Nanobody design against Mycoplasma TrmH

The target was the RNA methyltransferase TrmH from Mycoplasma.

Target sequence: MNWKDKLFLNGKKSVLEALQQEELRKLIANVFLPSSQRELLSECERLKVPYSLKSKSWLSTLQGETNSKYRDVFAFLNSKPQLTFQELLFELAKTDSPQLIVMVDKLQDSYNFGAILRTCVAAGVTYIIYSTTNNVRLNSIILKTSQGYALHANLIPVPNLANALEKLKKIGFWSYAASLREDSKCFSEVEFVPRSVLILGNEGKGISCRVEKLADWRVTIPLKNGVSSLNVSVAGGILIYEWVKQNGAILKDKSHTLNFEELQLK

Starting nanobody, numbered sequentially along the chain: QVQLVESGGGLVQAGGSLRLSCAASGFTFPGNAMAWFRRAPGKEREFVAAIYFALDLTFYTDSVKGRFTISRDHAKNTVSLQMNSLRPEDTAVYYCATKVGGTTYDYWGQGTRVTVSA

Structure prediction before any mutation:
């Protein structure tokens, strides 16, 4: 099997963290490790996760093809099914709980997308819409920069972001475009309603004109000292957590918080 | 002021059919969507079916697909739930709910009881 085309996590820490999370563990196709990785081997056996013991020379061959900086352990993953837009509409119909949907337009940097996905998952924002025509797709760089948490997100690929936005507006979502335009409202002065779409754009090109025009609000983060823009993942984090601040107590999973602190090592 | 009134509940033998209706008053249009929910004795309320008016789309929970049909009657300002091939597991109080002016189900009916005997 050609493992170059599969998503992977590498390194002892990342693989152990994936094994401890049931949803990630279910996606593991196989773990490749040397027999010297005794803790990881024991966990694979205890959790009944598929593994193969390989020599360091074999693993070095795999590392060269994957361009990974951790060279002794790989967890290769099956593809995660993405939601269709129709399936998203079904999930939205089943409940009226607060929902922030993040829409990314022309985001081509895998590191920024991975960081945004990690922040979304941490905030309890699991529905992310992206364009199949102009956005980077889920890949191992995104998986690495999100520390595997990108696989907790429900990615919704659409051919046309403007059409998807129109439909969300018709079912009562309010939309907020991150913008540096002169007529943008300061993010701290905008009311983020419980069911919102936050639209984040390309690092240099911003949000496409049609999508920005369809947005109900253009929202900005005030900048001082001549700074012209923030990194899109940083801007996204600020805006996502402003929605969380205004819409309250969605993040009440104390067991998740405790597990995060227990897993944070050097 | 929007009010929702369910009707059409009752007792039916397994394999039978019932048609529930939800009538809206106070407005000509009941909002963005209408949905049916149900609560069985001792259980939490669960989603059954919805219709998004602006998109002309319907959705069903898996346990009722192929047996239940949600539809709208513009002339009567009502939404109906046709329930065929009823099972004892469908026994519940059925509620209609609508989203008016927002994304939350703001208005709920009082419910209509459906009992399906074995």
């Amino acid at each position: 099997m050609n493992w170059k085309d599969k998503l992977f996590l590498n390194g002892k820490k990342s693989v152990l963290e994936a094994l401890q999370q049931e949803e990630l563990r279910k996606l593991i196709a196989n773990v490749f490790l040397p027999s010297s990785q005794r803790e990881l081997l024991s966990e694979c056996e205890r959790l009944k996760v598929p593994y193969s013991l390989k020599s360091k020379s074999w693993l070095s061959t795999l590392q060269g093809e994957t361009n990974s900086k951790y060279r002794d352990v790989f967890a290769f993953l099956n593809s995660k099914p993405q939601l269709t837009f129709q399936e998203l509409l079904f999930e939205l119909a089943k409940t009226d709980s607060p929902q922030l949907i993040v829409m990314v337009d022309k985001l081509q940097d895998s590191y920024n997308f991975g960081a945004i996905l990690r922040t979304c998952v941490a905030a309890g924002v699991t529905y992310i819409i992206y364009s199949t025509t102009n956005n980077v797709r889920l890949n191992s760089i995104i998986l690495k920069t999100s520390q595997g948490y990108a696989l907790h997100a429900n990615l919704i690929p659409v051919p046309n972001l403007a059409n998807a936005l129109e439909k969300l507006k018709k079912i009562g979502f309010w939309s907020y475009a991150a913008s540096l335009r002169e007529d943008s409202k300061c993010f701290s002065e905008v009311e983020f309603v419980p069911r919102s779409v936050l639209i984040l754009g390309n690092e240099g090109k911003g949000i496409s004109c049609r999508v920005e025009k369809l947005a109900d609000w253009r929202v900005t983060i005030p900048l001082k000292n001549g700074v012209s823009s923030l990194n899109v993942s940083v801007a996204g984090g600020i805006l996502i957590y402003e929605w969380v601040k205004q819409n309250g107590a969605i993040l009440k999973d104390k067991s998740h918080t405790l597990n995060f602190e227990e897993l944070q090592l050097k | 002021q929007v009010q929702l009134v369910e009707s059409g509940g009752g007792l039916v033998q397994a394999g039978g059919s019932l048609r529930l209706s939800c009538a809206a008053s106070g407005f000509t249009f009941p909002g963005n969507a209408m949905a049916w929910f149900r609560r069985a004795p001792g259980k939490e309320r669960e989603f059954v079916a919805a219709i998004y008016f602006a998109l002309d789309l319907t959705f069903y929970t898996d346990s009722v697909k192929g047996r239940f049909t949600i539809s709208r009657d513009h002339a009567k300002n009502t939404v109906s739930l046709q329930m065929n091939s009823l099972r004892p597991e469908d026994t519940a109080v059925y509620y209609c709910a609508t989203k008016v002016g927002g994304t939350t189900y703001d208005y709920w009916g009082q419910g209509t009881r459906v009992t399906v005997s074995a």

All structures and binding effects here were computed and would need experimental confirmation.

1. The first round made K99E+G102E+Y105N in the binder's CDR3. K99 had sat near the like-charged target R195, G102 had grazed target I171 and G172, and Y105 had hydrogen-bonded to target A93 and D96. With these replacements, the binder was predicted to bind far less tightly, and the starting design remained the incumbent. The variant could not be placed reliably; losing the tyrosine may have outweighed any relief of charge repulsion.

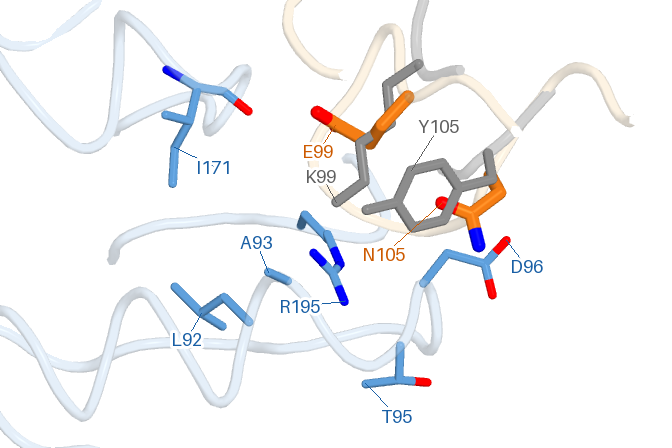
Y105N and K99E overlaid on the incumbent's pose, with old side chains gray, new ones orange and target residues, including A93, D96 and R195, blue. Each close-up shows one of several predicted models, with close polar atoms joined by dashes; the text goes by what most predictions agree on, which may be fewer bonds.

2. K99E+T104V+Y105F revisited positions 99 and 105 and replaced T104, which had rested against target D96. Introduced into this binder, the set was about neutral for predicted binding and was not kept. The binder sat differently, with E99 hydrogen-bonding to target S52 and forming a salt bridge with target K54, so the result said little about the original site.

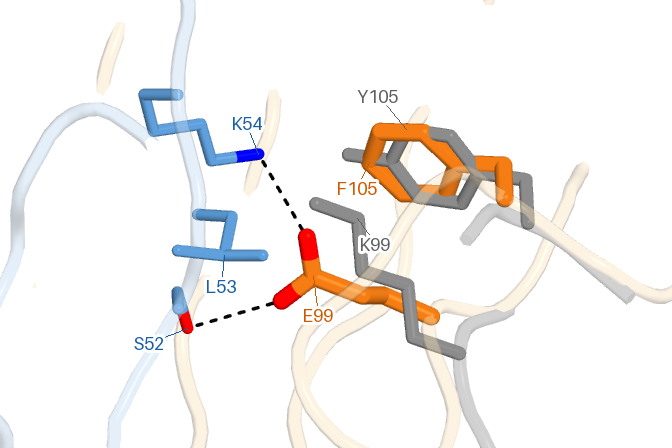
K99E and Y105F near target S52, L53 and K54, with the old binder overlaid on the new pose.

3. Y52W+L55W+F59L changed CDR2. Y52 had hydrogen-bonded to the target backbone at L89 and A93, L55 had lain against target K167, K170 and I171, and F59 against target L89 and F90. Predicted affinity decreased sharply, and no dependable pose emerged. The bulky tryptophans may have fitted these helices poorly, though F59 lost its ring at the same time.

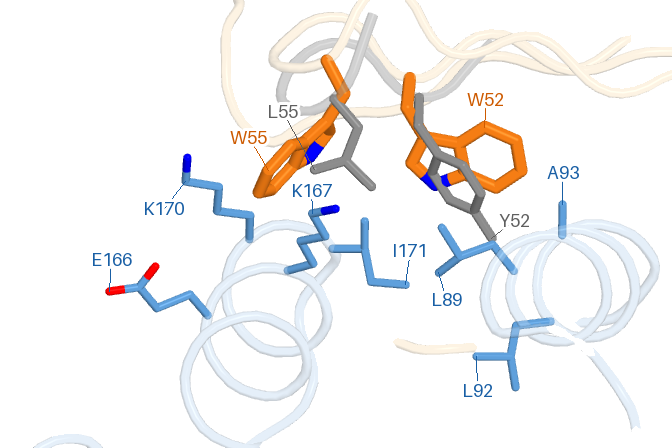
Y52W and L55W overlaid on the incumbent's pose near target L89, A93, K170 and I171.

4. L55E+L57H+F59Y made CDR2 more polar, including at L57, which had brushed target Q86 and L89. If these replacements were made, the binder was expected to bind much worse. Its placement was uncertain. Glutamate might seem suited to the target's lysines, but leucine had probably been using their nonpolar stems.

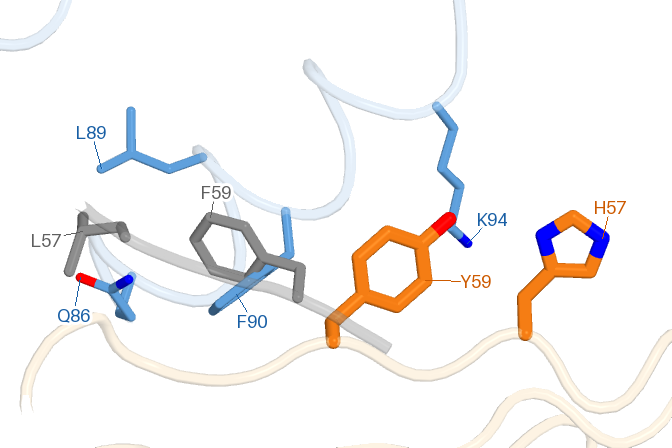
F59Y and L57H beside target Q86, L89, F90 and K94.

5. A54N+F59W+T103N altered A54, which had leaned on target K170, F59 over target L89 and F90, and T103, which had met target G172 and R195. Introducing them lowered predicted binding greatly. Without a trustworthy complex, the contacts could not explain the loss.

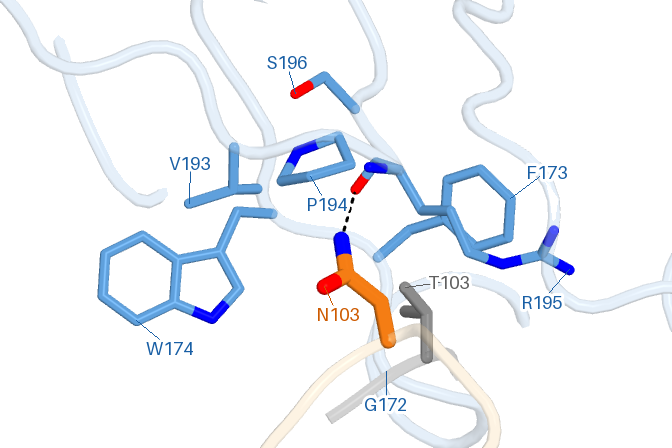
T103N near target G172, P194 and R195.

6. N32W+T103R+Y105R enlarged N32, a CDR1 residue that had touched target I171, and put arginines at the CDR3 positions facing target R195 and D96. Basically, this pushed predicted binding far downward, leaving no settled pose. Crowding at target I171, repulsion from target R195 and loss of the tyrosine were all plausible causes.

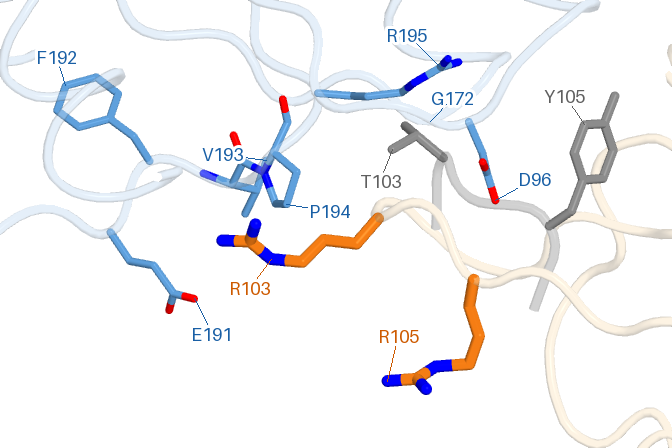
T103R and Y105R overlaid on the incumbent's pose near target D96, P194 and R195.

7. F53L+G101R+T104G replaced F53 in CDR2 and G101 in CDR3, neither in lasting contact, and T104 beside target D96. With these, the modelled binder appeared to bind more tightly and became the incumbent. In a shifted pose, R101 formed a salt bridge with target D216, lay against target G172 and W174, and hydrogen-bonded to the backbone of target F173. Binder K99 gained hydrogen bonds to the target backbone at L92 and T95. Arginine's reach probably helped, although the smaller G104 may also have let the loop resettle.

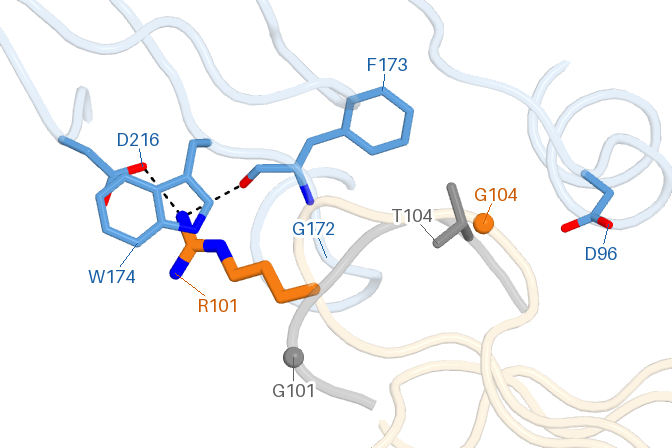
G101R and T104G near target D96, F173, W174 and D216, with the old binder overlaid on the new pose.

8. A54V+L55I+G102P changed the CDR2 pair against target K170, along with G102, whose backbone had hydrogen-bonded to that of target G172. Introduced into the incumbent, they were a major setback for predicted binding, and no reliable pose was found. Proline lacks a backbone NH and restricts loop shape, while the beta-branched valine and isoleucine may have fitted awkwardly.

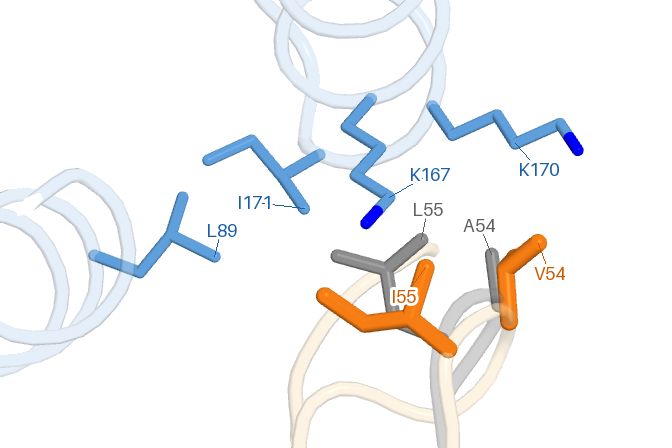
L55I and A54V beside target L89, K167, K170 and I171.

9. P30S+L57D+K99R spanned all three CDRs. P30 had made no regular contact, L57 had skimmed target L89, and K99 had bonded to the target backbone at L92 and T95. Predicted affinity increased, and this variant became the incumbent. R99 kept the bond to target L92 and still lay against target R195, D57 lightly touched target Q86 and L89, and S30 stayed clear. These contacts offered no obvious reason for the gain.

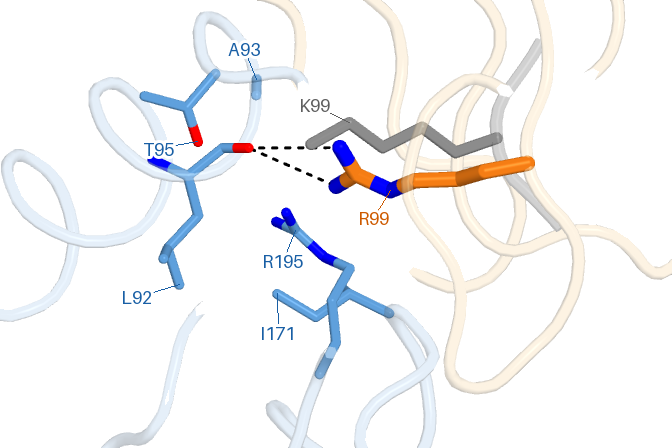
K99R near target L92, T95 and R195.

10. F29S+D56G+T103L replaced F29 in CDR1 and D56 in CDR2, both without sustained contact, and T103, by now only grazing target R195. If they were made, the binder was expected to bind about equally well, so the incumbent stayed. L103 settled against target P194, a nonpolar contact that brought no net gain in this combination.

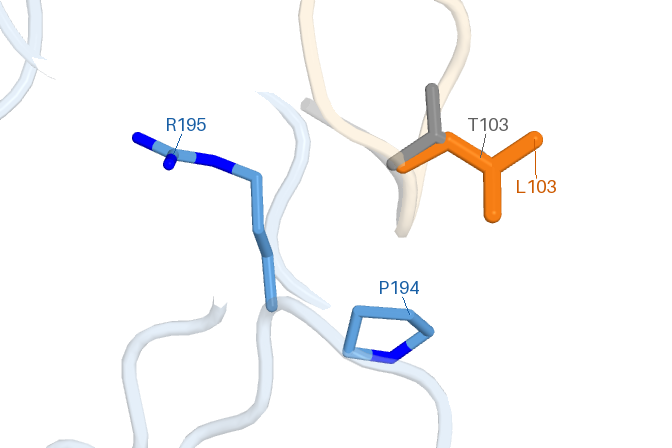
T103L beside target P194 and R195.

11. F59L+R101H+T103W removed the ring over target L89 and F90, replaced the arginine paired with target D216, and added bulk near target R195. Introducing them lowered predicted binding steeply. No credible pose resulted, so lost packing, a lost salt bridge and crowding could not be told apart.

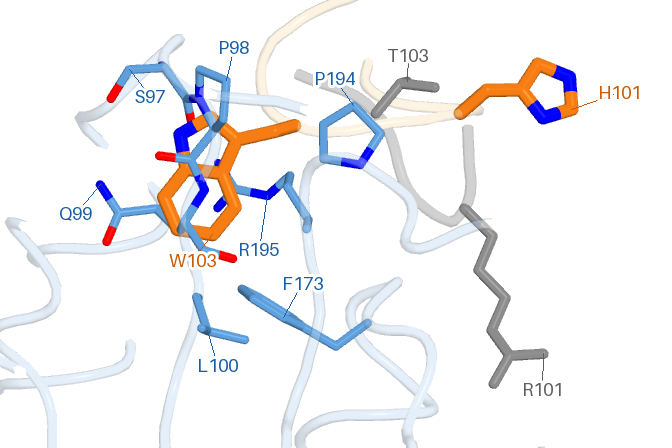
T103W and R101H overlaid on the incumbent's pose near target P98, F173, P194 and R195.

12. D57I+R101P+T103Q changed R101, which had reached target F173, W174 and D216, together with the lightly engaged D57 and T103. Overall, this pushed predicted binding downward. Q103 met target P194 and I57 remained marginal, but P101 only skimmed target G172 and W174. The loss of all polar bonding at 101, or a stiffer loop, was a likely cause.

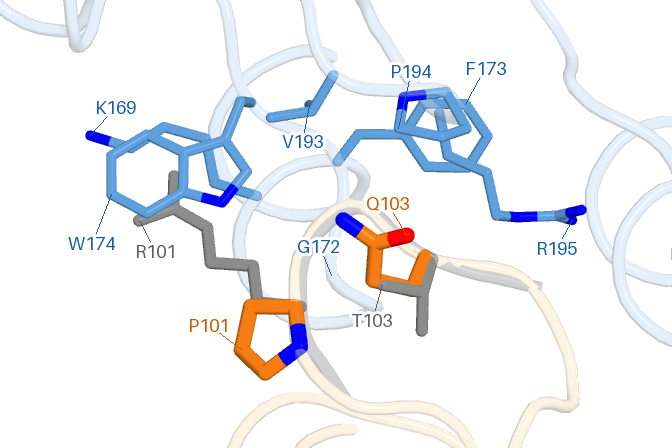
R101P and T103Q near target G172, W174 and P194.

13. Y52W+L55F+R99K enlarged the CDR2 residues against target I171 and restored lysine where R99 had bonded to target L92. With these, the modelled binder appeared to bind far less tightly. W52 kept the hydrogen bond to target L89 but lost that to A93, F55 traded target K170 for L89, and K99 bonded to target T95 instead. Binder G102 also lost a backbone bond to target R195, suggesting that the fit had been disturbed beyond the replaced residues.

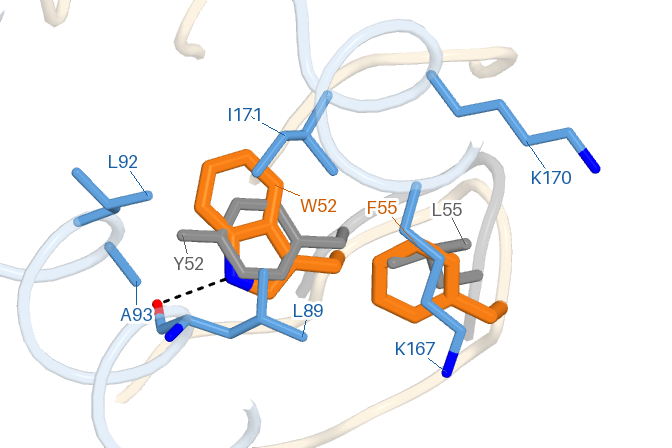
Y52W and L55F against target L89, A93, K167, K170 and I171.

14. A33V+T103L+D106N combined replacements at A33 in CDR1 and D106 in CDR3, neither in persistent contact, with one at T103, on the fringe of target R195. Introduced into this binder, they were an improvement for predicted binding and were carried forward. Only L103 engaged the target, at P194. Since that contact had come with no gain in round 10, the accompanying replacements probably mattered in one round or both, perhaps through loop shape.

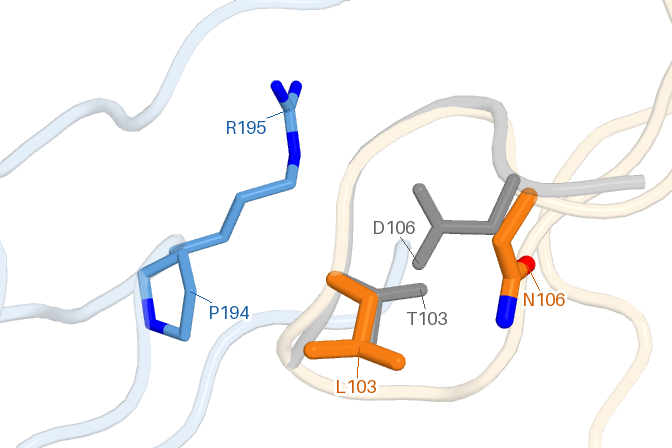
T103L and D106N with target P194 and R195.

15. F59W+R99D+L103V altered F59 on target Q86, L89 and F90, R99 at target L92 and R195, and L103 on target P194. Together they drove predicted affinity far lower. W59 kept its partners, but D99 and V103 made only faint contacts, and binder Y105 lost its backbone bond to target D96. Aspartate was probably too short to stand in for arginine and could not donate its hydrogen bond.

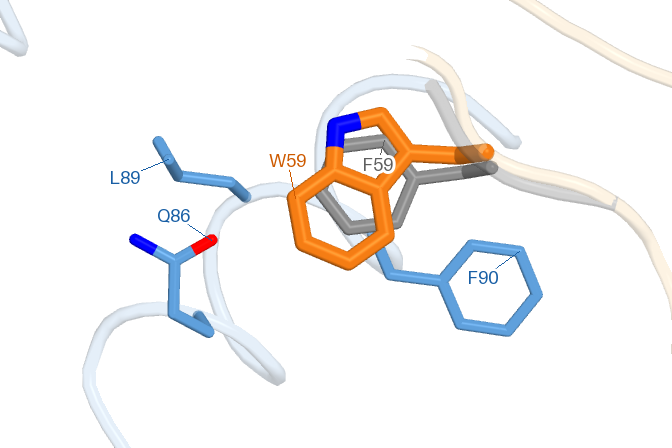
F59W against target Q86, L89 and F90.

16. N32S+F59L+G102Y changed N32 on target I171 and G172, F59 on the target helix carrying F90, and G102, backbone-bonded to target G172 and R195. If these were made, the binder was expected to bind much worse. S32 lost contact and L59 no longer reached target Q86. Y102 lay against target V193, P194 and R195 without glycine's bonds, and binder R101 lost its bond to target F173. The tyrosine may have propped the loop away.

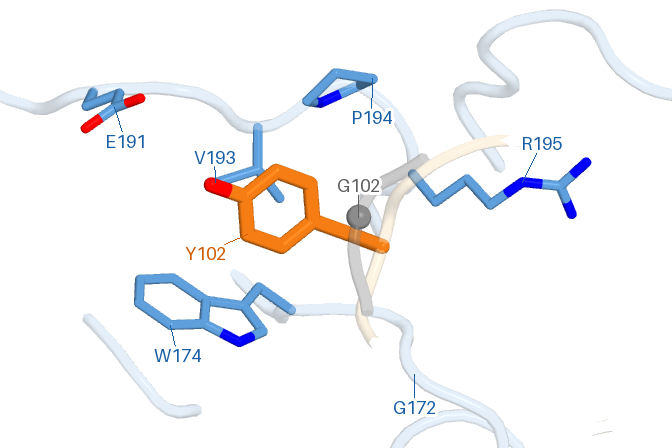
G102Y near target G172, V193, P194 and R195, with the old binder overlaid on the new pose.

17. M34I+R101S+L103G replaced M34, a CDR1 residue off the interface, R101, paired with target D216, and L103, on target P194. Introducing them left predicted binding roughly intact, and the incumbent stayed. S101 hydrogen-bonded to target W174, the G103 backbone bonded to target R195, and binder L55 gained contact with target L89. These gains may have offset the losses, and the salt bridge appeared dispensable here.

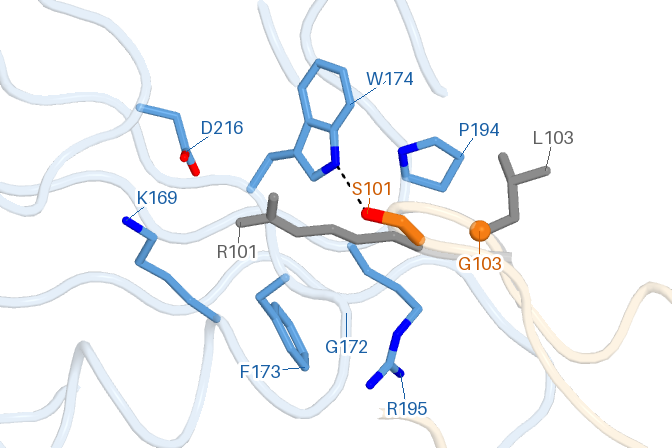
R101S and L103G near target W174, P194, R195 and D216.

The best design came from round 14 and carried P30S+A33V+F53L+L57D+K99R+G101R+T103L+T104G+D106N. It was predicted to bind far better than the start, with a confidently modelled interface in which binder D57 also hydrogen-bonded to target Q86.

Final sequence: QVQLVESGGGLVQAGGSLRLSCAASGFTFSGNVMAWFRRAPGKEREFVAAIYLALDDTFYTDSVKGRFTISRDHAKNTVSLQMNSLRPEDTAVYYCATRVRGLGYNYWGQGTRVTVSA

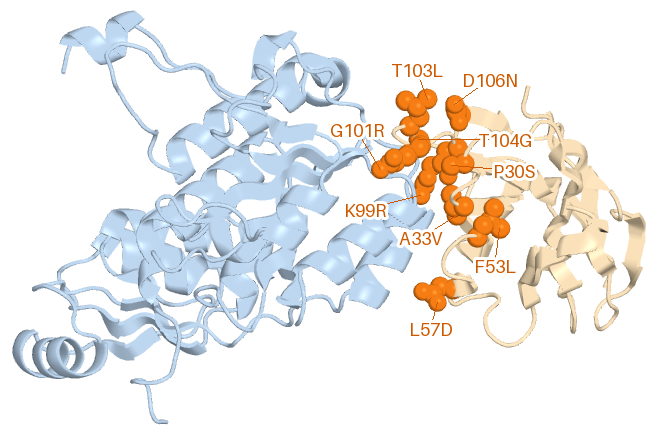
The final complex, with the target pale blue, the binder pale orange and side chains differing from the start as orange spheres.

The predictions favored a closely fitted, largely nonpolar face against the target's helices. Framework F47 covered target F90, A93 and K94, F59 covered target L89 and F90, Y52 both packed against and hydrogen-bonded to target L89 and A93, and the small A54 and aliphatic L55 met target K170. Every set that changed binder position 52, 54, 55 or 59 fared far worse, as did those changing N32, though no replacement was tested alone.

In CDR3, the predictions favored hydrogen bonding: a long donor such as arginine at 99, arginine or possibly serine at 101, glycine at 102 against the target backbone, and tyrosine at 105. Position 103 accommodated threonine, leucine or glycine. They argued against sets with bulkier rings in CDR2, proline at 101 or any side chain at 102, and showed no benefit from an acid at 99, despite the nearby target R195.